The target is a BRCT domain of bovine PAX-interacting protein 1. Its site is a largely helical surface, with a hydrophobic middle and an acidic edge. The binder is a nanobody, numbered sequentially along its chain and not by an antibody scheme. All structures and effects described here come from comparing computed predictions, and none is measured.

Target sequence: ESCQIFFGITACLSQVSPEDRSALWAMLTFHGGGCQLNLNRKCTHLVVPEPKGEKYECALRRASIKIVTPDWVLDCISEKTRKDEALYHP

Starting binder: QLQLVESGGGLVQAGGSMRLSCAASGSLDDSISGWHRQAPGKQRELVAAIEDGRAKYDDSVKGRFTISRDNTKNTVYLQMNSLKVEDTAVYYCARFYVARGRLEKYWGQGTQVTVSS

Modelled complex:
Amino acid sequence: ESCQIFFGITACLSQVSPEDRSALWAMLTFHGGGCQLNLNRKCTHLVVPEPKGEKYECALRRASIKIVTPDWVLDCISEKTRKDEALYHP
Amino acid sequence: QLQLVESGGGLVQAGGSMRLSCAASGSLDDSISGWHRQAPGKQRELVAAIEDGRAKYDDSVKGRFTISRDNTKNTVYLQMNSLKVEDTAVYYCARFYVARGRLEKYWGQGTQVTVSS
């Protein structure tokens, strides 16, 4: 069901505009997920449009964090299901 | 094209109440509606959002502000109680949804809310 798409995930957003951040935050949180700006031990996902920056490099070194572009969030909402994160690596 | 028009802003004394309205020119179905605010010198920040009757609030306004939606009028409301000087800002309504693989973002013109001590 669409309200549980992101159950169990906590996303960290990086390199998104303030306006896009608000939209992504809302999409994640209304569909069962958590969302925050800091990359820490709570995070399961990093959402980042480009494969660069300190958060990206940190996430690459942490096997527990899946790295996706913002398109992952949008496609999950559109298709009402959690998409394979491997298809959305920046 | 979707239009969002805010109304209800103005001057109010601290401790007072005010209700903002945001009329949409089209259906609010399958979208997230919200209110954001921008104080001078600060970035626009989310205040409250609503989807399918479920509301979420920034911690700074919980217990004081209530967002609601009337789908028959395509209108979203923000009831603001116990107003503080720190709530002074331009308030923007917004609507977000995904269409054709893209994030669609719509904003109103903004309405000034000024809370005087």

At the start, binder Ile32, Ala49, Glu51, Arg54 and Lys56 gather around target Phe30. From CDR3, Phe96, Val98 and Leu103 cover a patch that includes target Ala23, Met27, Leu74 and Ile77, while binder Lys105 meets target Glu19 and Asp20. Each design is made from and compared with the parent, meaning the best sequence so far.

In this binder, R54H+K105V is predicted to reduce binding sharply. In the parent, Arg54 lies against target Phe30 and hydrogen-bonds to its backbone, and Lys105 forms a salt bridge with target Asp20. The variant has no reliable pose. Losing the charge pair is a plausible cause, but this design cannot separate the replacements.

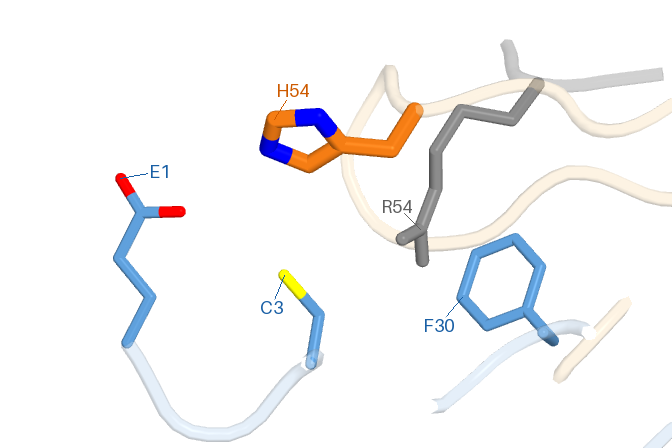
R54H beside target Glu1, Cys3 and Phe30, with the old side chain in gray, the new one in orange and target residues in blue. These views use one predicted model apiece and draw its polar contacts as dashes; the text follows the consensus of the predictions, so the two can differ.

Taken on its own, V98L appears to strongly disfavor predicted binding. Val98 sits against target Met27, Leu74 and Ile77, whereas the leucine variant cannot be placed with confidence. Leucine is also hydrophobic but reaches farther and branches differently, which suggests that shape matters here.

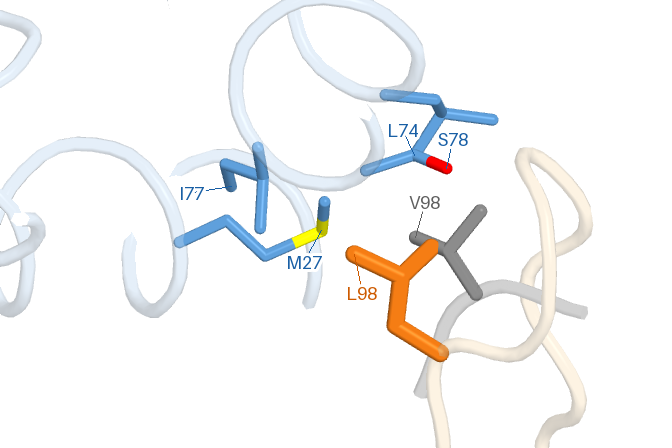
V98L with target Met27, Leu74, Ile77 and Ser78.

As for L103Y, it greatly weakens predicted affinity for the target. Leu103 rests on target Ala23, Met27 and Leu74, and no dependable pose emerges with tyrosine. A rigid ring with a polar tip may fit this nonpolar patch poorly.

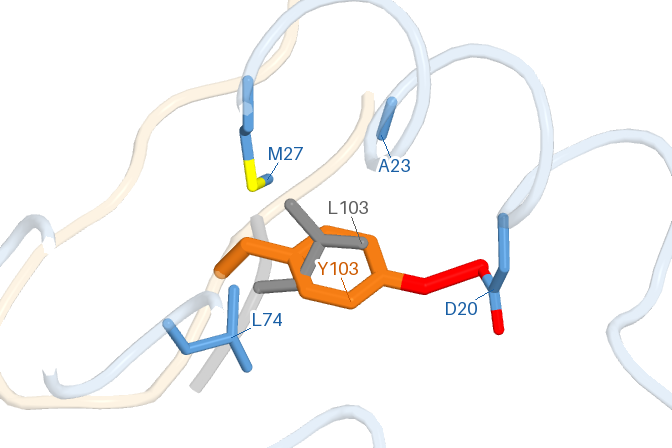
L103Y with target Asp20, Ala23, Met27 and Leu74.

In this binder, I32Y+R102L+K105F reduces modelled binding by a wide margin. Ile32 in CDR1 contacts target Ala26, Met27 and Phe30, while Arg102 in CDR3 only grazes target Leu74. The new contacts are uncertain, but crowding at position 32 or loss of the Lys105 salt bridge could be responsible.

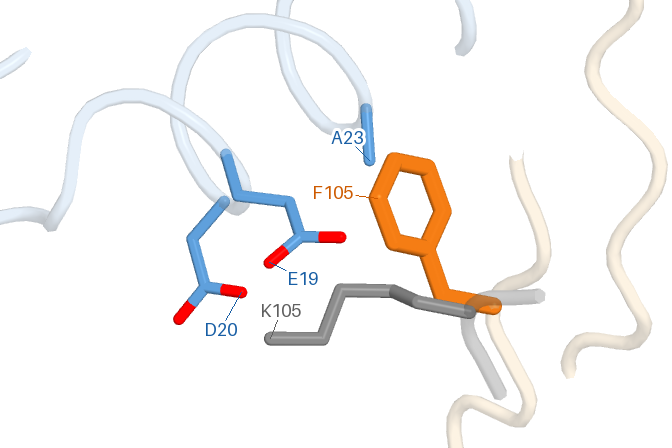
K105F with target Glu19, Asp20 and Ala23.

Taken as a pair, E51Y+A55T appears to strongly favor predicted binding, and this design becomes the parent. In CDR2, Glu51 contacts target Phe30, while Tyr51 reaches His31 as well. Position 55 stays at the fringe of Phe30. Elsewhere, binder Asp30 gains a salt bridge with target Lys80, and binder Lys56 meets target Trp25. An aromatic ring probably suits this aromatic surface better than a carboxylate does, although neither replacement is tested alone.

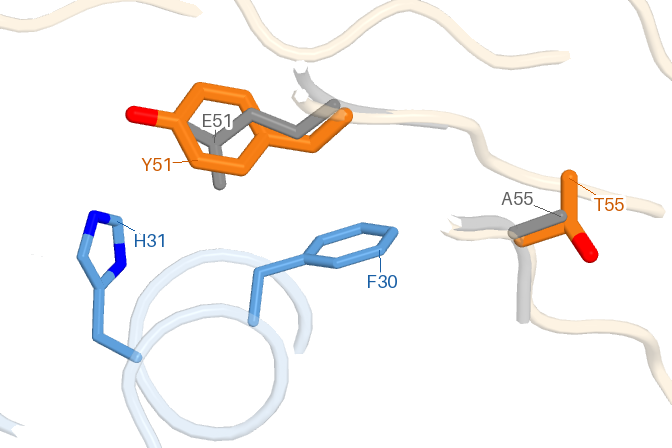
E51Y+A55T with target Phe30 and His31.

With Y51E+V98I+K105S, expected affinity is far weaker. The replacements remove the ring lying on target Phe30 and His31, enlarge the side chain facing Met27, Leu74 and Ile77, and take away the charge paired with Asp20. Without a trustworthy pose, any of them could contribute.

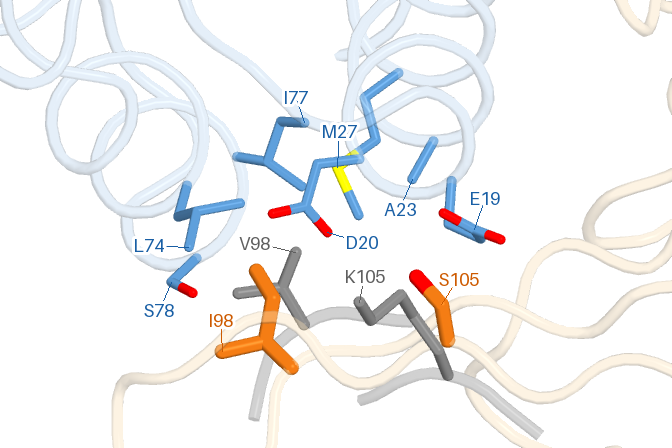
V98I+K105S with target Glu19, Asp20, Met27, Leu74 and Ile77.

In this binder, R54G does not appreciably alter predicted binding, and the parent stays. Glycine loses the hydrogen bond to target Phe30 and most of the contact with it, and the bridge from binder Asp30 to target Lys80 also disappears. These interactions therefore seem dispensable. That points toward K105V as the trouble in R54H+K105V, though histidine itself is not tested alone.

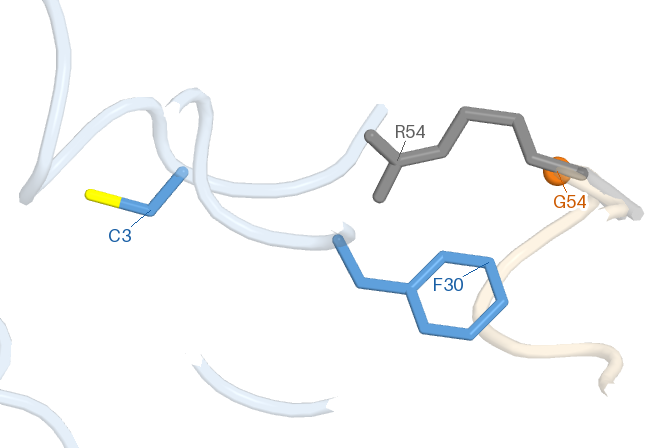
R54G with target Cys3 and Phe30.

Taken together, Y51W+F96D+G101E appears to heavily disfavor computed binding. In the parent, Tyr51 covers target Phe30 and His31, Phe96 contacts Ala23, and Gly101 in CDR3 skims Leu74, Asp75 and Ser78. The variant's placement is unresolved. New carboxylates near a hydrophobic patch and target Asp75 are likely to be costly, and they obscure any effect of the larger ring.

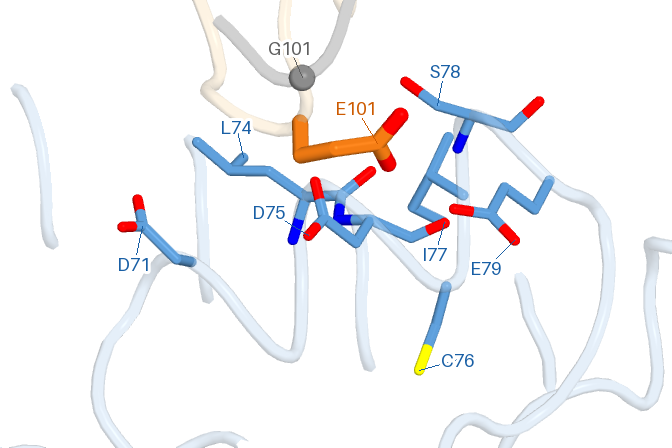
G101E laid onto the parent's pose, with target residues including Leu74, Asp75, Ser78 and Glu79.

As for V98I+R100K+K105F, it greatly weakens predicted affinity. Ile98 keeps valine's partners, while Lys100 in CDR3 loses arginine's light touch on target Ser78. Phe105 lies against target Glu19 and Ala23 but cannot form the salt bridge to Asp20. That loss is the most visible explanation, though a poorer fit of isoleucine remains possible.

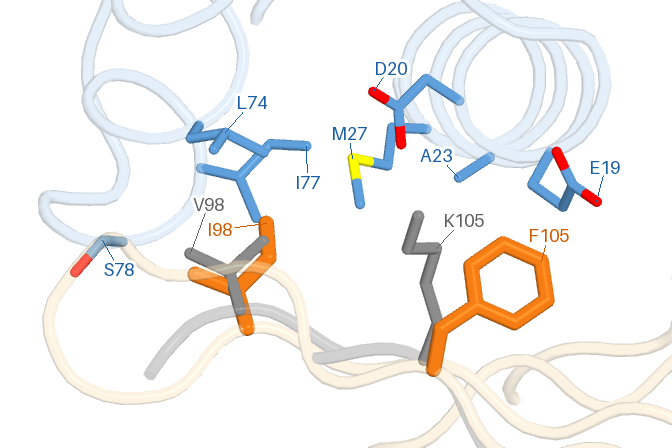
V98I+K105F with target Glu19, Asp20, Ala23, Met27, Leu74 and Ile77.

In this binder, R100E+L103Y is expected to reduce binding severely. Arg100 only brushes target Ser78, whereas Leu103 sits on the hydrophobic patch. No convincing pose results. Given its effect alone in the starting binder, tyrosine at 103 may be enough to explain this, so the role of the charge reversal stays open.

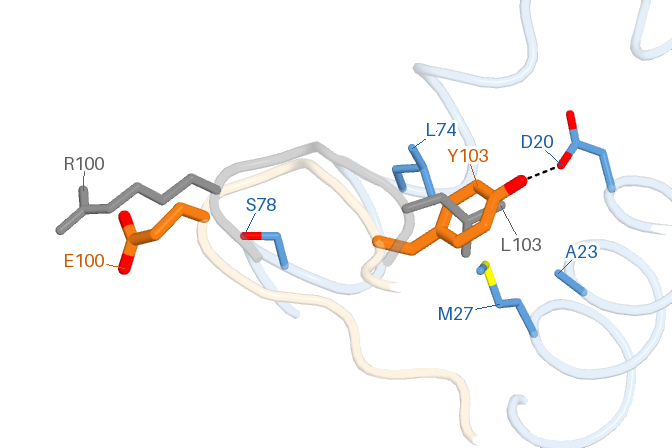
R100E+L103Y with target Ala23, Met27, Leu74 and Ser78.

Taken as a pair, Y51H+R54E appears to be about neutral for predicted binding and is not carried forward. Both new side chains still contact target Phe30, but the His31 contact and the backbone hydrogen bond are gone. A smaller ring seems adequate at 51, and position 54 apparently needs no positive charge.

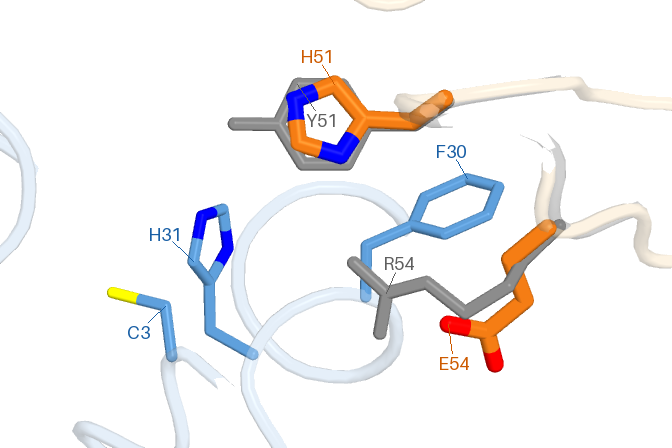
Y51H+R54E with target Cys3, Phe30 and His31.

With A49S+F96I+L103W, modelled affinity falls steeply. In the parent, Ala49 in CDR2 touches target Phe30, and Phe96 and Leu103 share target Ala23. The variant has no well-defined pose. Tryptophan may be too bulky at 103, although the added hydroxyl at 49 and the lost ring at 96 could also matter.

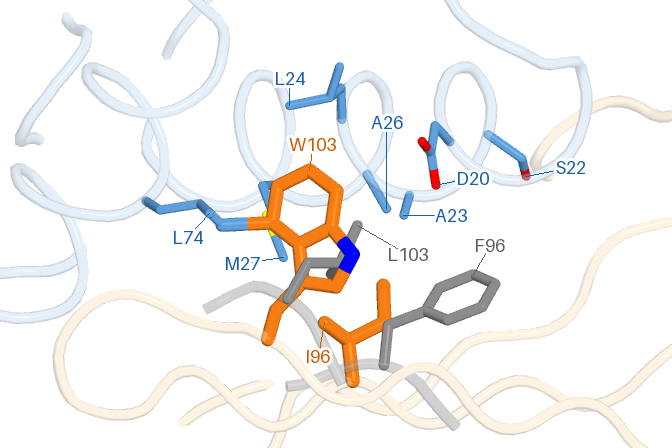
F96I+L103W with target Ser22, Ala23, Ala26, Met27 and Leu74.

In this binder, I32L+K56M+F96Y reduces predicted binding. Leu32 keeps target Ala26 and Phe30 but loses Met27, Met56 in CDR2 trades target Trp25 for Ala26, and Tyr96 stays on Ala23. The framework loses the His36 hydrogen bond to target Ser22 and the Leu46 contact with Trp25, and binder Asp30 loses its salt bridge. The cost may be spread across these changes.

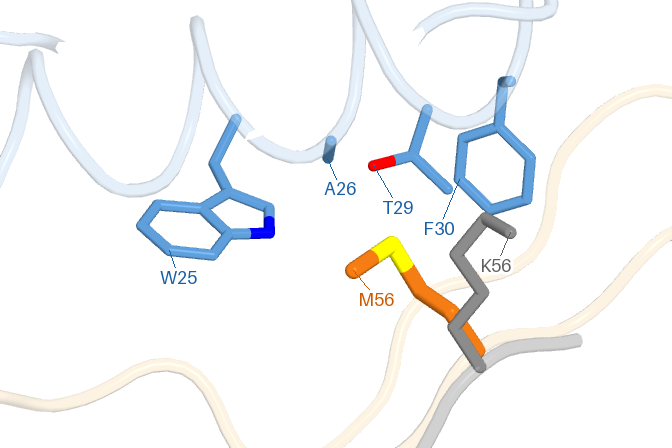
K56M with target Trp25, Ala26, Thr29 and Phe30.

Taken together, F96N+L103I appears to strongly disfavor modelled binding. A small polar amide replaces the ring on target Ala23, and the side chain covering Ala23, Met27 and Leu74 changes its branching. Either could loosen the hydrophobic fit, but the pose is too uncertain to show how.

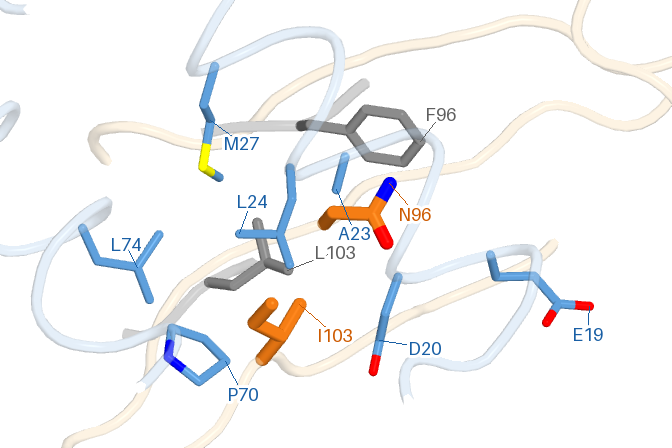
F96N+L103I with target Glu19, Asp20, Ala23, Met27 and Leu74.

As for K56I+Y97M, it leaves predicted affinity about as is, and the parent is retained. Ile56 keeps target Phe30 and exchanges Trp25 and Thr29 for Ala26. Position 97 in CDR3 only grazes target Met27 with either side chain. The bridge from binder Asp30 to target Lys80 again disappears without evident cost.

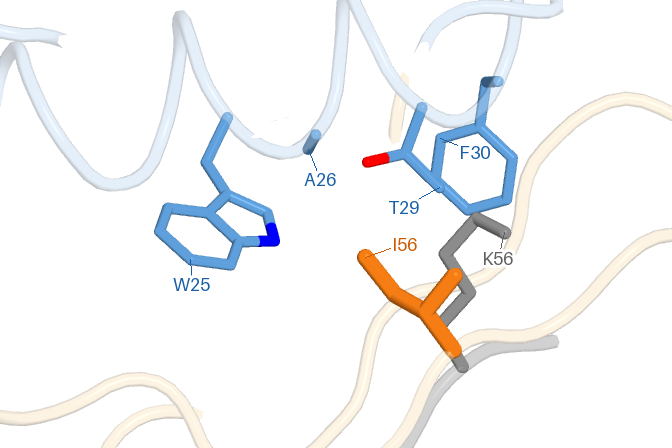
K56I with target Trp25, Ala26, Thr29 and Phe30.

In this binder, T55V+F96V reduces computed binding. Val55 remains marginal to target Phe30 and Val96 still touches Ala23, so the contacts do not explain the decline. Valine may simply fill less of the space at 96 than a ring does.

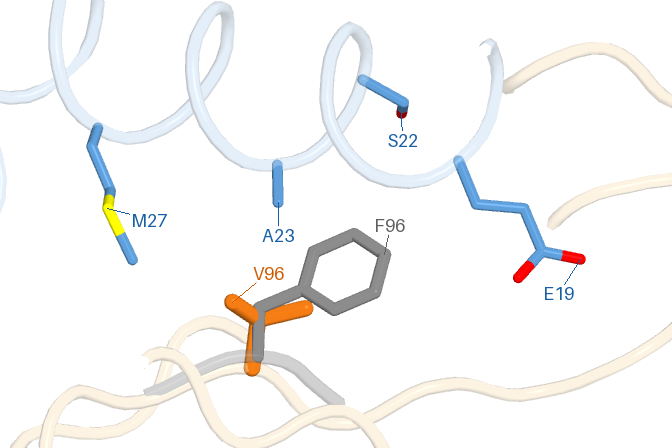
F96V with target Glu19, Ser22, Ala23 and Met27.

Taken as a set, R54E+F96W+A99S appears to favor predicted binding, and this design becomes the parent. Where Phe96 contacts target Ala23, Trp96 spans Ser22, Ala23 and Ala26. Glu54 stays on target Phe30 without the hydrogen bond, and Ser99 in CDR3 gains a faint contact with Ser78. Binder Tyr51 and Asp52 now engage target Ser2, the latter by a hydrogen bond to its backbone. Binder Val98 reaches target Ser78, while His36 loses its bond to Ser22. Broader coverage of the helix by tryptophan is a reasonable explanation, but it is not isolated.

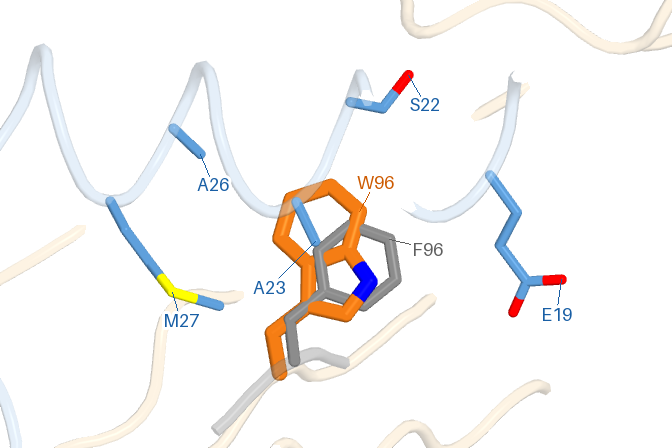
F96W with target Glu19, Ser22, Ala23, Ala26 and Met27.

With S33M, predicted affinity improves, and the replacement is kept. Neither serine nor methionine at this CDR1 position makes a steady contact with the target, and binder Val98 loses its contact with target Ser78. The contacts do not account for the gain, which may be an indirect effect on the binder's loops.

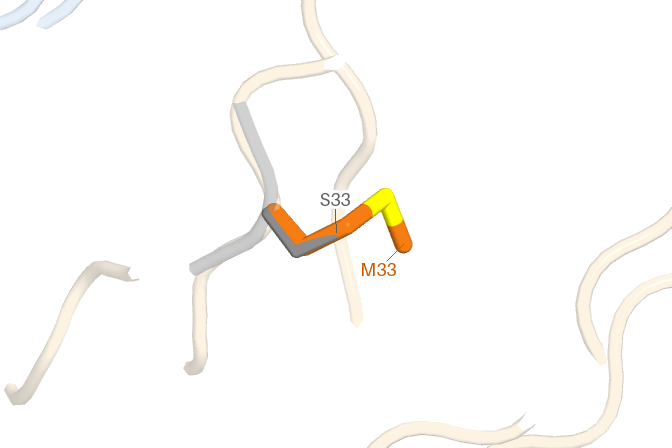
S33M, with no target residue close enough to be drawn.

The best design overall carries S33M+E51Y+R54E+A55T+F96W+A99S. It is predicted to bind far better than the start, and its interface is modelled with confidence.

Final binder: QLQLVESGGGLVQAGGSMRLSCAASGSLDDSIMGWHRQAPGKQRELVAAIYDGETKYDDSVKGRFTISRDNTKNTVYLQMNSLKVEDTAVYYCARWYVSRGRLEKYWGQGTQVTVSS

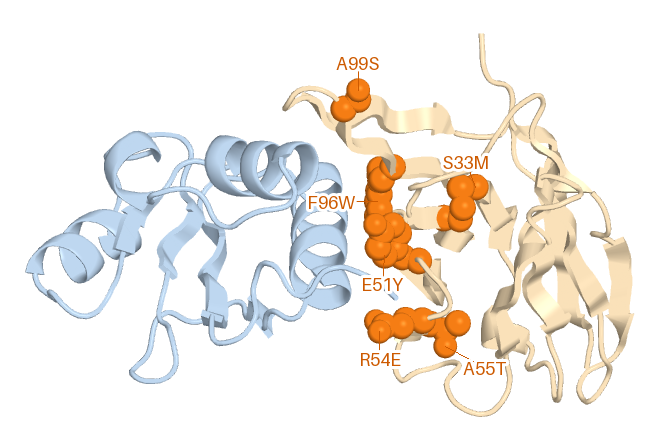
The whole final complex, with the target in pale blue, the binder in pale orange and side chains that differ from the start as orange spheres.

For this target, the predictions favor a binder that surrounds target Phe30, fits closely over the neighboring hydrophobic patch and brings a positive charge to the acidic edge. Around Phe30, they favor retaining binder Ile32 and Ala49 and having a ring at 51 in place of glutamate. In the final model, Tyr51 also hydrogen-bonds to target His31. Binder positions 54 and 56 are more permissive, and methionine is preferred at 33 despite making no steady contact.

In CDR3, the favored combination is a large aromatic at 96 over target Ser22, Ala23 and Ala26, valine at 98 against Met27, Leu74 and Ile77, and leucine at 103 on Leu74. Binder Lys105 completes it, with salt bridges to target Glu19 and Asp20 in the final model, where framework Trp107 also hydrogen-bonds to Glu19. The clearest things to avoid are leucine at 98 and tyrosine at 103, each tested alone. On the evidence of combined replacements only, the predictions also disfavor nonaromatic side chains at 96, added acidic residues in CDR3 and loss of the positive charge at 105.